The target is a response regulator transcription factor from Actinomycetes, possibly just one domain of it: AAAAGNAYLSPAPPRHVADALSATGATTRGEAARRRLNGLTTREREVLALLGEGLSNADAGRRLHMSEATVKTYVSRILTKLDCGNRVQAALLARDAGLQPGGLQPGGR

The starting binder is a nanobody, numbered sequentially along its chain: DVQLQASGGGSVQAGGSLRLSCVASQNLNSKWNVGWYRQVPGSQRERVALIFSGRPEYAGSVEGRFTISRDNAKNSIYLQMNNLKPEDSAVYYCRAVFDGAYWGQGTQVTVSS

Predicted starting complex, target first:
């Protein structure tokens, strides 16, 4: 009901803070996703990018010159480190972060 | 399709011990990362203990009191919980991860003060 804001004139955040939170909300999904990837090694990120493209473990192995068994080990590490429930969640996180095969481009100059 | 079945929960007085077990429906070899998580109603599930690349890791709140172990011949994962505190009350879930992630059904742990 309406009383939550009414019982006291709780100060709403200043307009600039509210605006920043809205803009930050739109921007931070990609930034938050990228921060979650910081704990991954370079090879883990390479594997994750290919999961984001939907490659099988065998196809990812061919692309990265590693065995399918080695890819499975990287997938296990990725899902564990990111606390993802499945490959789809990991792939979605990769897409949110803008992760591409070959890794993220160094600082966008 | 991996099924995990957790057991061993129950009620215990503070300071007591419990041992949780989790049995997998298929062979878990040493390449699987395995762990225990817990959830209090209204909160997100939190990691308690993990065997990651063969090495145990623990949440700070349980370090020194809980021990995770595995027996690959029995397809089993264990959590020995000593010196239990009321804050340890939760539903405990096992998890096994290889190229997919799988959860067990929860087992309730209740610690009375």
């Amino acid at each position: 009901a309406a009383a939550a804001g009414n019982a006291y004139l709780s100060p709403a955040p200043p307009r600039h803070v509210a605006d920043a939170l809205s803009a930050t909300g739109a921007t931070t999904r990609g930034e938050a996703a990228r921060r979650r990837l910081n704990g991954l090694t370079t090879r883990e990120r390479e594997v994750l990018a290919l999961l984001g493209e939907g490659l099988s473990n065998a196809d990812a192995g061919r692309r990265l010159h590693m065995s399918e068994a080695t890819v499975k080990t990287y997938v296990s590490r990725i899902l564990t480190k990111l606390d993802c429930g499945n490959r789809v969640q990991a792939a979605l996180l990769a897409r949110d972060a803008g992760l591409q095969p070959g890794g993220l481009q160094p600082g966008g100059r | 399709d991996v099924q995990l079945q957790a057991s061993g929960g129950g009620s215990v007085q503070a300071g007591g011990s419990l041992r949780l077990s989790c049995v997998a429906s298929q062979n878990l070899n040493s390449k699987w990362n395995v762990g225990w998580y817990r959830q209090v109603p209204g909160s997100q599930r939190e990691r308690v203990a993990l065997i990651f690349s063969g090495r145990p890791e623990y949440a700070g709140s349980v370090e020194g009191r809980f021990t995770i172990s595995r027996d690959n011949a029995k397809n089993s994962i264990y959590l020995q919980m000593n010196n239990l505190k009321p804050e340890d009350s939760a539903v405990y879930y096992c998890r096994a991860v290889f190229d997919g992630a799988y959860w067990g059904q929860g087992t309730q742990v209740t610690v009375s003060s």

All structures and outcomes described here are computed predictions, and none has been measured in an experiment.

## Variant 1: position 53

What happens when the binder's CDR2 receives Ser53Ala?

Predicted binding is reduced. Ser53 only grazes the target's Arg77, yet with alanine the binder cannot be placed reliably. The edit removes just a hydroxyl, which may matter beside a polar arginine, though so faint a contact does not fully explain the loss.

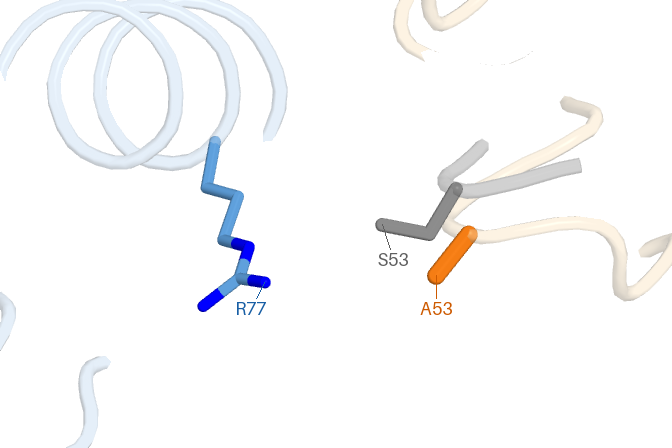
Ser53Ala is shown near Arg77, with the old side chain gray, the new one orange and target residues blue. Dashes in these pictures mark polar contacts in a single prediction; the text goes by what most predictions agree on, which may be fewer bonds.

## Variant 2: position 98

How does Phe98Ile, in the binder's CDR3, compare with the starting design?

The calculation disfavors it. Phe98 rests against the target's Lys72 and forms a backbone-to-backbone hydrogen bond with Ser76, both in a helix. The isoleucine variant has no dependable binding mode. A flat ring may cover the lysine's hydrocarbon stem better than a shorter, branched side chain does.

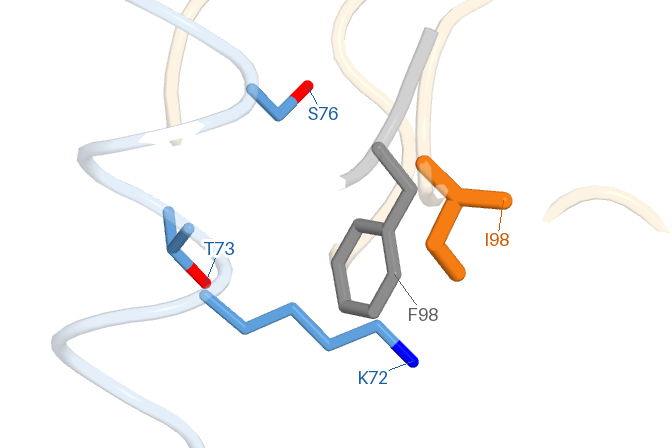
Phe98Ile is shown with the target's Lys72, Thr73 and Ser76.

## Variant 3: position 95

What does Arg95Trp do at the base of CDR3?

The modelled interface deteriorates. Arg95 reaches a target loop, forming a salt bridge with Asp83 and a hydrogen bond to the backbone of Cys84. Tryptophan has no positive charge to offer the aspartate, a likely reason why the complex becomes uncertain. The starting design remains the incumbent, the best so far.

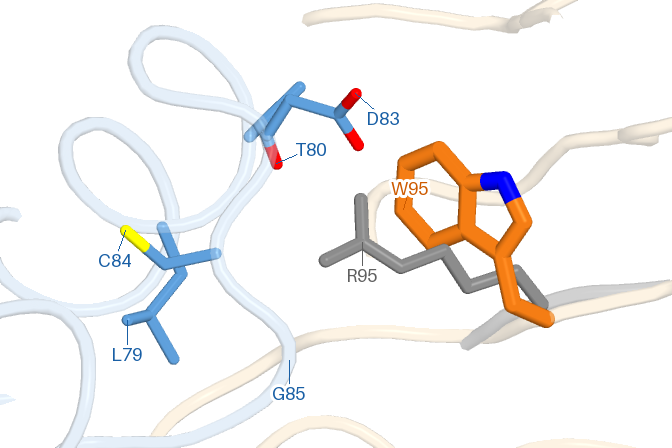
Arg95Trp appears beside the target's Asp83, Cys84 and Gly85.

## Variant 4: positions 29 and 97

How does the binder fare with Asn29Ser + Val97Ile?

Predicted binding is improved, and both edits are carried forward in a new incumbent. Position 29, in CDR1, makes no lasting target contact with either residue. In CDR3, Val97 lies against the target's Ser76 and Leu79. Ile97 lies against Leu79 and Thr80 and keeps the backbone hydrogen bond to Ser76, while the binder's Phe98 now also leans on Ser76. The extra carbon plausibly fills out the fit along the helix, but neither edit is tested alone, so the credit cannot be assigned.

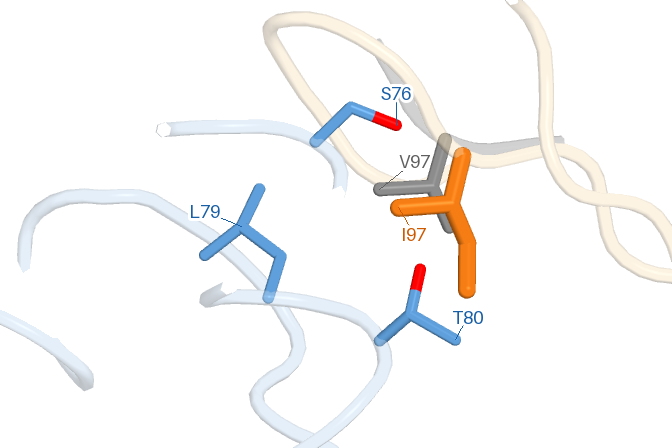
Val97Ile is shown with the target's Ser76, Leu79 and Thr80.

## Variant 5: positions 52 and 101

What follows from Phe52Tyr + Ala101Ser, which adds a hydroxyl to both CDR2 and CDR3?

This pair is disfavored by the calculation. Tyr52 covers the target's Arg77, Thr80 and Lys81, as phenylalanine does. Ser101 replaces alanine's packing on the target's Gly85 with a hydrogen bond to its backbone, and the binder's Phe98 loses touch with Ser76. The new bond may not repay the lost packing, although either edit could be responsible.

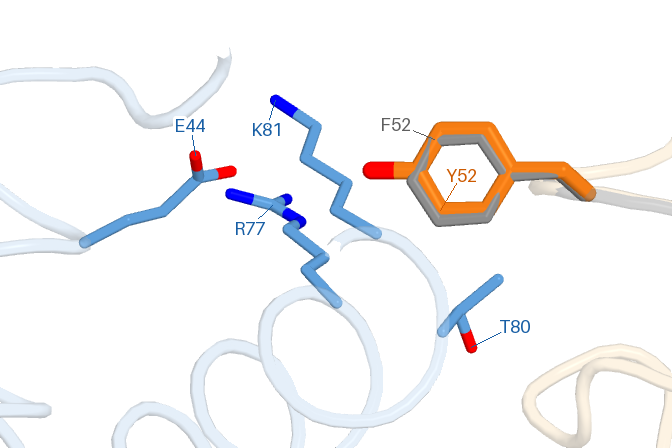
Phe52Tyr is shown near the target's Glu44, Arg77, Thr80 and Lys81, with the old binder laid onto the new pose.

## Variant 6: positions 31 and 52

What is the effect of Lys31Arg + Phe52Glu, in CDR1 and CDR2?

Predicted binding is greatly reduced, and no trustworthy arrangement of the complex emerges. Lys31 only brushes the target's Ser76, whereas Phe52 spans Arg77, Thr80 and Lys81. Glutamate might seem a good partner for the basic residues there, but their long stems also present a nonpolar surface. Losing the cover over that surface is a plausible cause, though Lys31Arg may contribute.

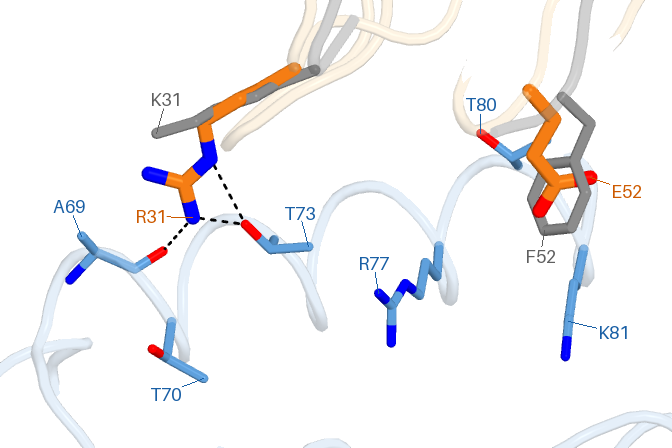
Phe52Glu + Lys31Arg is shown with target residues including Thr73, Arg77, Thr80 and Lys81.

## Variant 7: position 33

How does the calculation respond to Asn33Trp in CDR1?

It strongly disfavors the edit. Asn33 hydrogen-bonds to the target's Ser76 and Thr80 and sits close against Thr80. With tryptophan, the binder's placement is unresolved. A large ring system probably neither fits this space nor reproduces the small amide's bonds to the hydroxyls.

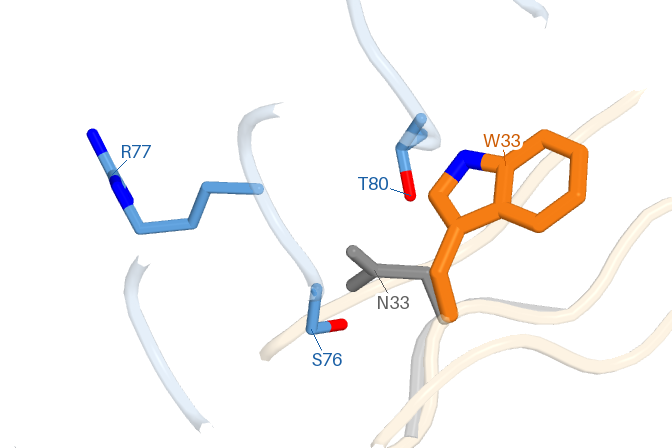
Asn33Trp is shown by the target's Ser76, Arg77 and Thr80, with the variant laid onto the earlier design's pose.

## Variant 8: positions 33 and 50

Asn33Asp + Leu50Ile leaves both side chains about the same size, so what results?

The modelled interface deteriorates sharply, leaving no reliable pose. In the incumbent, both Asn33 and CDR2's Leu50 touch the target's Thr80. Aspartate gives up asparagine's side-chain hydrogen-bond donor and introduces a charge, while isoleucine moves the branch nearer the backbone. Either could upset the fit around the threonine.

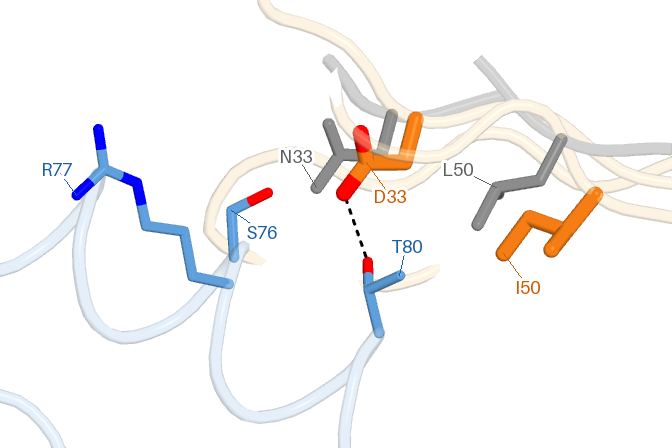
Asn33Asp + Leu50Ile is shown with the target's Ser76, Arg77 and Thr80.

## Variant 9: position 98

Where does Phe98Tyr leave the design?

Predicted binding is essentially unchanged, and the incumbent keeps Phe98. Tyrosine preserves the packing on the target's Lys72 and the backbone hydrogen bond with Ser76, though not the packing on Ser76. Set beside the isoleucine result, this suggests that the ring matters and the added hydroxyl offers little.

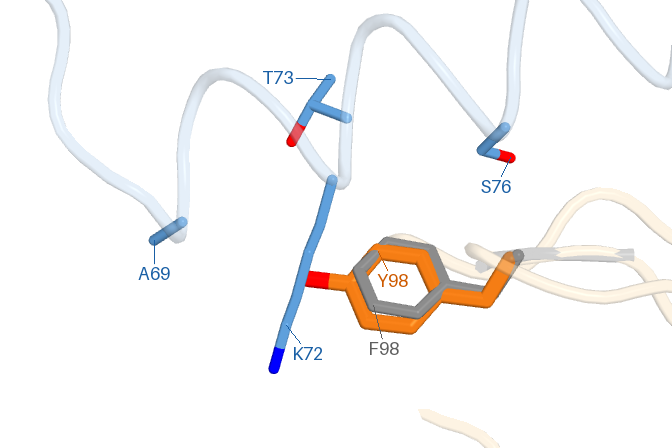
Phe98Tyr appears with the target's Ala69, Lys72, Thr73 and Ser76.

## Variant 10: position 52

What comes of Phe52Leu in CDR2?

The calculation rates it about level with the incumbent, so Phe52 stays. Leucine covers the same target residues, Arg77, Thr80 and Lys81, and the binder's Asn33 picks up a hydrogen bond to the backbone of Ser76. This position appears to need a nonpolar surface, but not necessarily an aromatic one.

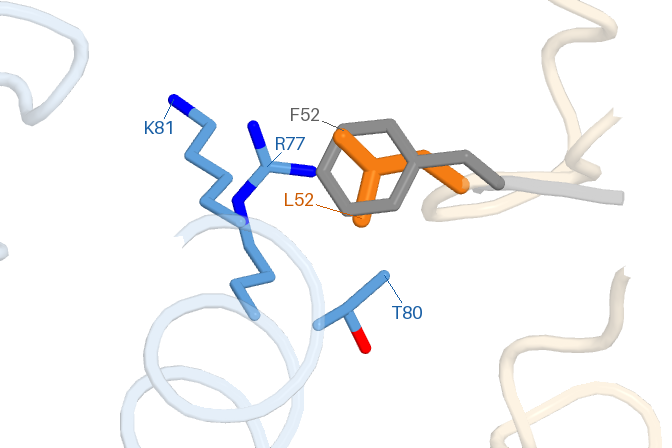
Phe52Leu is shown with the target's Arg77, Thr80 and Lys81.

## Variant 11: position 99

What happens when CDR3 takes the edit Asp99Leu?

The modelled interface improves greatly, and this variant becomes the incumbent. Asp99 hydrogen-bonds to the target's Asn57, touches Lys72 and forms a salt bridge with Arg87. Leucine abandons the polar links and nestles against Lys72 and Val75. Reaching the valine may be worth more than those links, since a charged group pays a price for shedding water that even a salt bridge does not always recover.

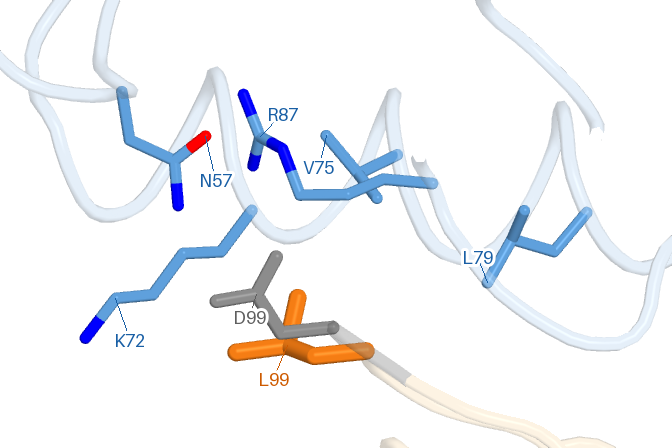
Asp99Leu is shown among the target's Asn57, Lys72, Val75, Leu79 and Arg87.

## Variant 12: position 98

With Leu99 next door, how does Phe98Met fare?

Predicted binding is much reduced. Phe98 touches both Lys72 and Ser76 on the target, but methionine keeps only Ser76. The binder's Ile97 regains a backbone hydrogen bond to Ser76, which evidently does not compensate. Together with the isoleucine and tyrosine variants, this points to an aromatic face against Lys72 as the useful feature.

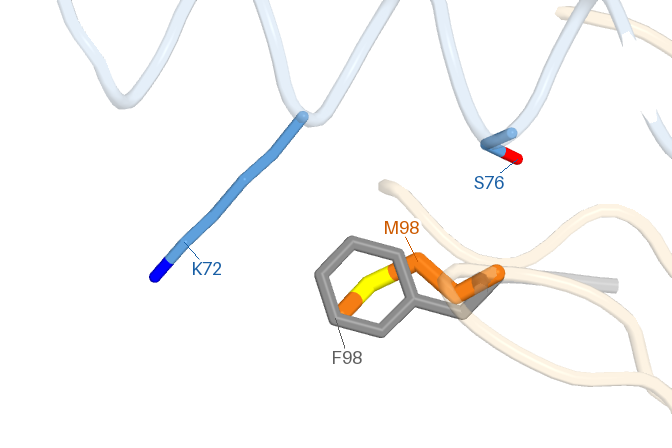
Phe98Met is shown with the target's Lys72 and Ser76.

## Variant 13: positions 99 and 101

What does Leu99Thr + Ala101Tyr do to CDR3?

The pair is heavily disfavored, and the calculation cannot settle on a bound arrangement. In the incumbent, Leu99 contacts the target's Lys72 and Val75, while Ala101 lies against Gly85 and shares a backbone hydrogen bond with it. Threonine may be too short to replace leucine, and tyrosine may be too bulky for so close an approach. The effects cannot be separated here.

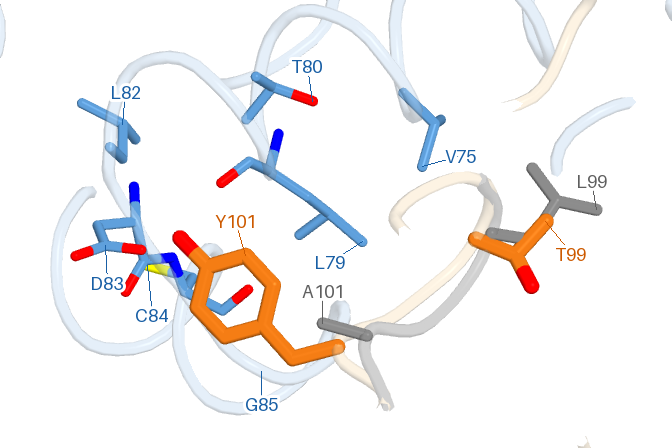
Ala101Tyr + Leu99Thr is shown near target residues including Val75, Leu79 and Gly85, with the variant laid onto the earlier design's pose.

## Variant 14: position 53

How does Ser53Trp in CDR2 compare with the incumbent?

The modelled interface deteriorates markedly. In this incumbent, Ser53 hydrogen-bonds to the target's Arg77. Tryptophan exchanges that bond for packing on Thr73 and Arg77, so broader contact is no guarantee of a gain. Because alanine also does worse than serine, the hydroxyl seems to be what counts.

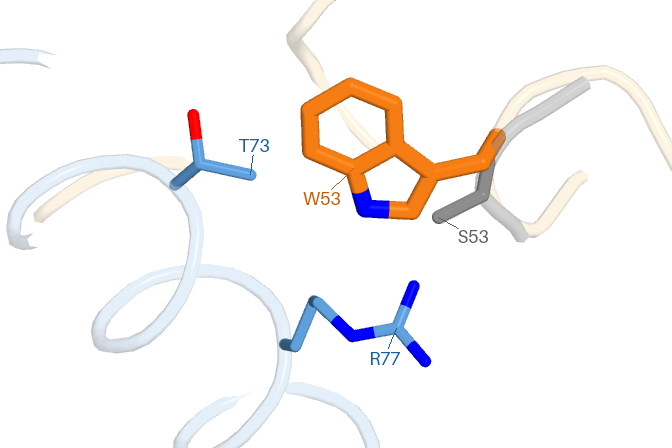
Ser53Trp appears beside the target's Thr73 and Arg77.

## Variant 15: position 99

What is the outcome of Leu99Gln in CDR3?

The calculation favors it, and Gln99 is carried forward in a new incumbent. Glutamine retains leucine's packing on the target's Lys72 and Val75 and adds hydrogen bonds to Asn57 and the backbone of Lys72. Its stem apparently supplies the nonpolar contact while its neutral amide satisfies nearby polar groups.

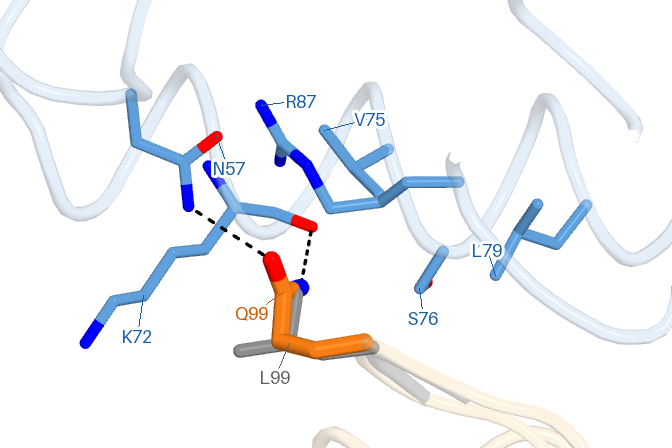
Leu99Gln is shown with target residues including Asn57, Lys72, Val75 and Arg87.

## Variant 16: positions 97 and 99

How does the design respond to Ile97Val + Gln99Glu?

Predicted binding is reduced by a wide margin. Val97 trades contact with the target's Thr80 for packing and a backbone hydrogen bond at Ser76. Glu99 keeps the bond to Asn57 and forms a salt bridge with Lys72, but loses Val75 and the bond to the lysine's backbone, which glutamate's side chain cannot donate. Added contacts from the binder's Tyr37 and Arg95 to the target's Asp83–Cys84 loop do not rescue it. The result echoes aspartate's weaker showing at position 99, though Ile97Val may share the blame.

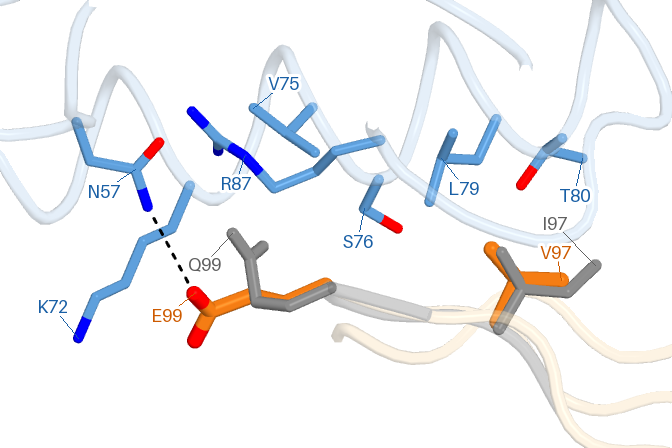
Gln99Glu + Ile97Val is shown with target residues including Asn57, Lys72, Val75, Ser76 and Thr80.

## Variant 17: positions 95 and 99

What results from Arg95Val + Gln99Met, both in CDR3?

The calculation strongly disfavors the pair and finds no convincing placement for the binder. Valine cannot form Arg95's salt bridge with the target's Asp83, and methionine lacks the amide that links Gln99 to Asn57 and Lys72. Since nonpolar leucine does well at 99 and Arg95Trp is disfavored alone, the lost arginine is the likelier cause, but this remains an inference.

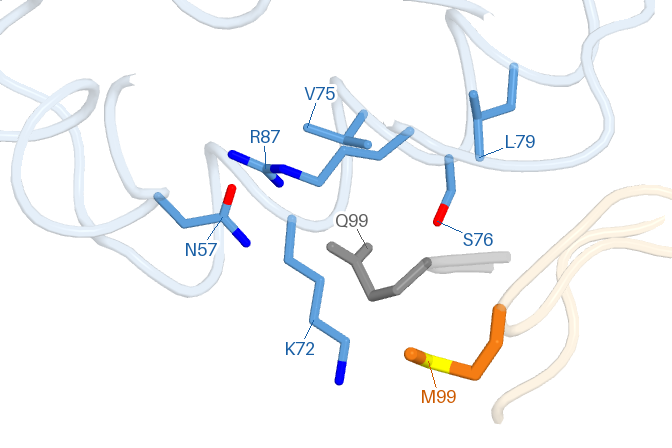
Gln99Met is shown with target residues including Asn57, Lys72, Val75 and Arg87.

## What this target wants

The best design overall is variant 15, which differs from the start by Asn29Ser + Val97Ile + Asp99Gln. Its predicted binding is greatly improved, and its interface is modelled with confidence.

Its sequence is: DVQLQASGGGSVQAGGSLRLSCVASQNLSSKWNVGWYRQVPGSQRERVALIFSGRPEYAGSVEGRFTISRDNAKNSIYLQMNNLKPEDSAVYYCRAIFQGAYWGQGTQVTVSS

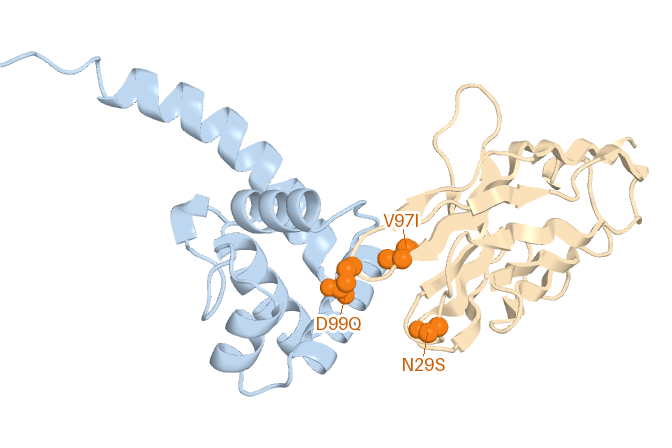
The whole final complex is shown with the target pale blue, the binder pale orange and the side chains that differ from the start as orange spheres.

The predictions favor a binder that covers the target's helix from Lys72 to Lys81 and holds the adjoining Asp83–Gly85 loop. The clearest gains come at binder position 99, where an uncharged side chain reaches Val75 and Lys72, preferably glutamine with its added hydrogen bonds. Position 98 suits an aromatic ring against Lys72, while position 52 accepts phenylalanine or leucine over Arg77, Thr80 and Lys81. Isoleucine at 97, against Leu79 and Thr80, belongs to the favored design, though its effect is never isolated.

Small polar binder residues suit the hydrogen-bonding sites, with Asn33 at Thr80 and Ser53 at Arg77. At the loop, the predictions favor keeping Arg95 paired with Asp83 and probably a small Ala101 against Gly85. The framework's Tyr37 and Arg47 also bond to Asp83 but are never varied.

The calculation disfavors tryptophan at 33, 53 or 95, alanine at 53, and isoleucine or methionine at 98. Acidic side chains at 33, 52 and 99 also look best avoided despite the target's nearby lysines and arginines, although only at 99 does a single edit support that conclusion.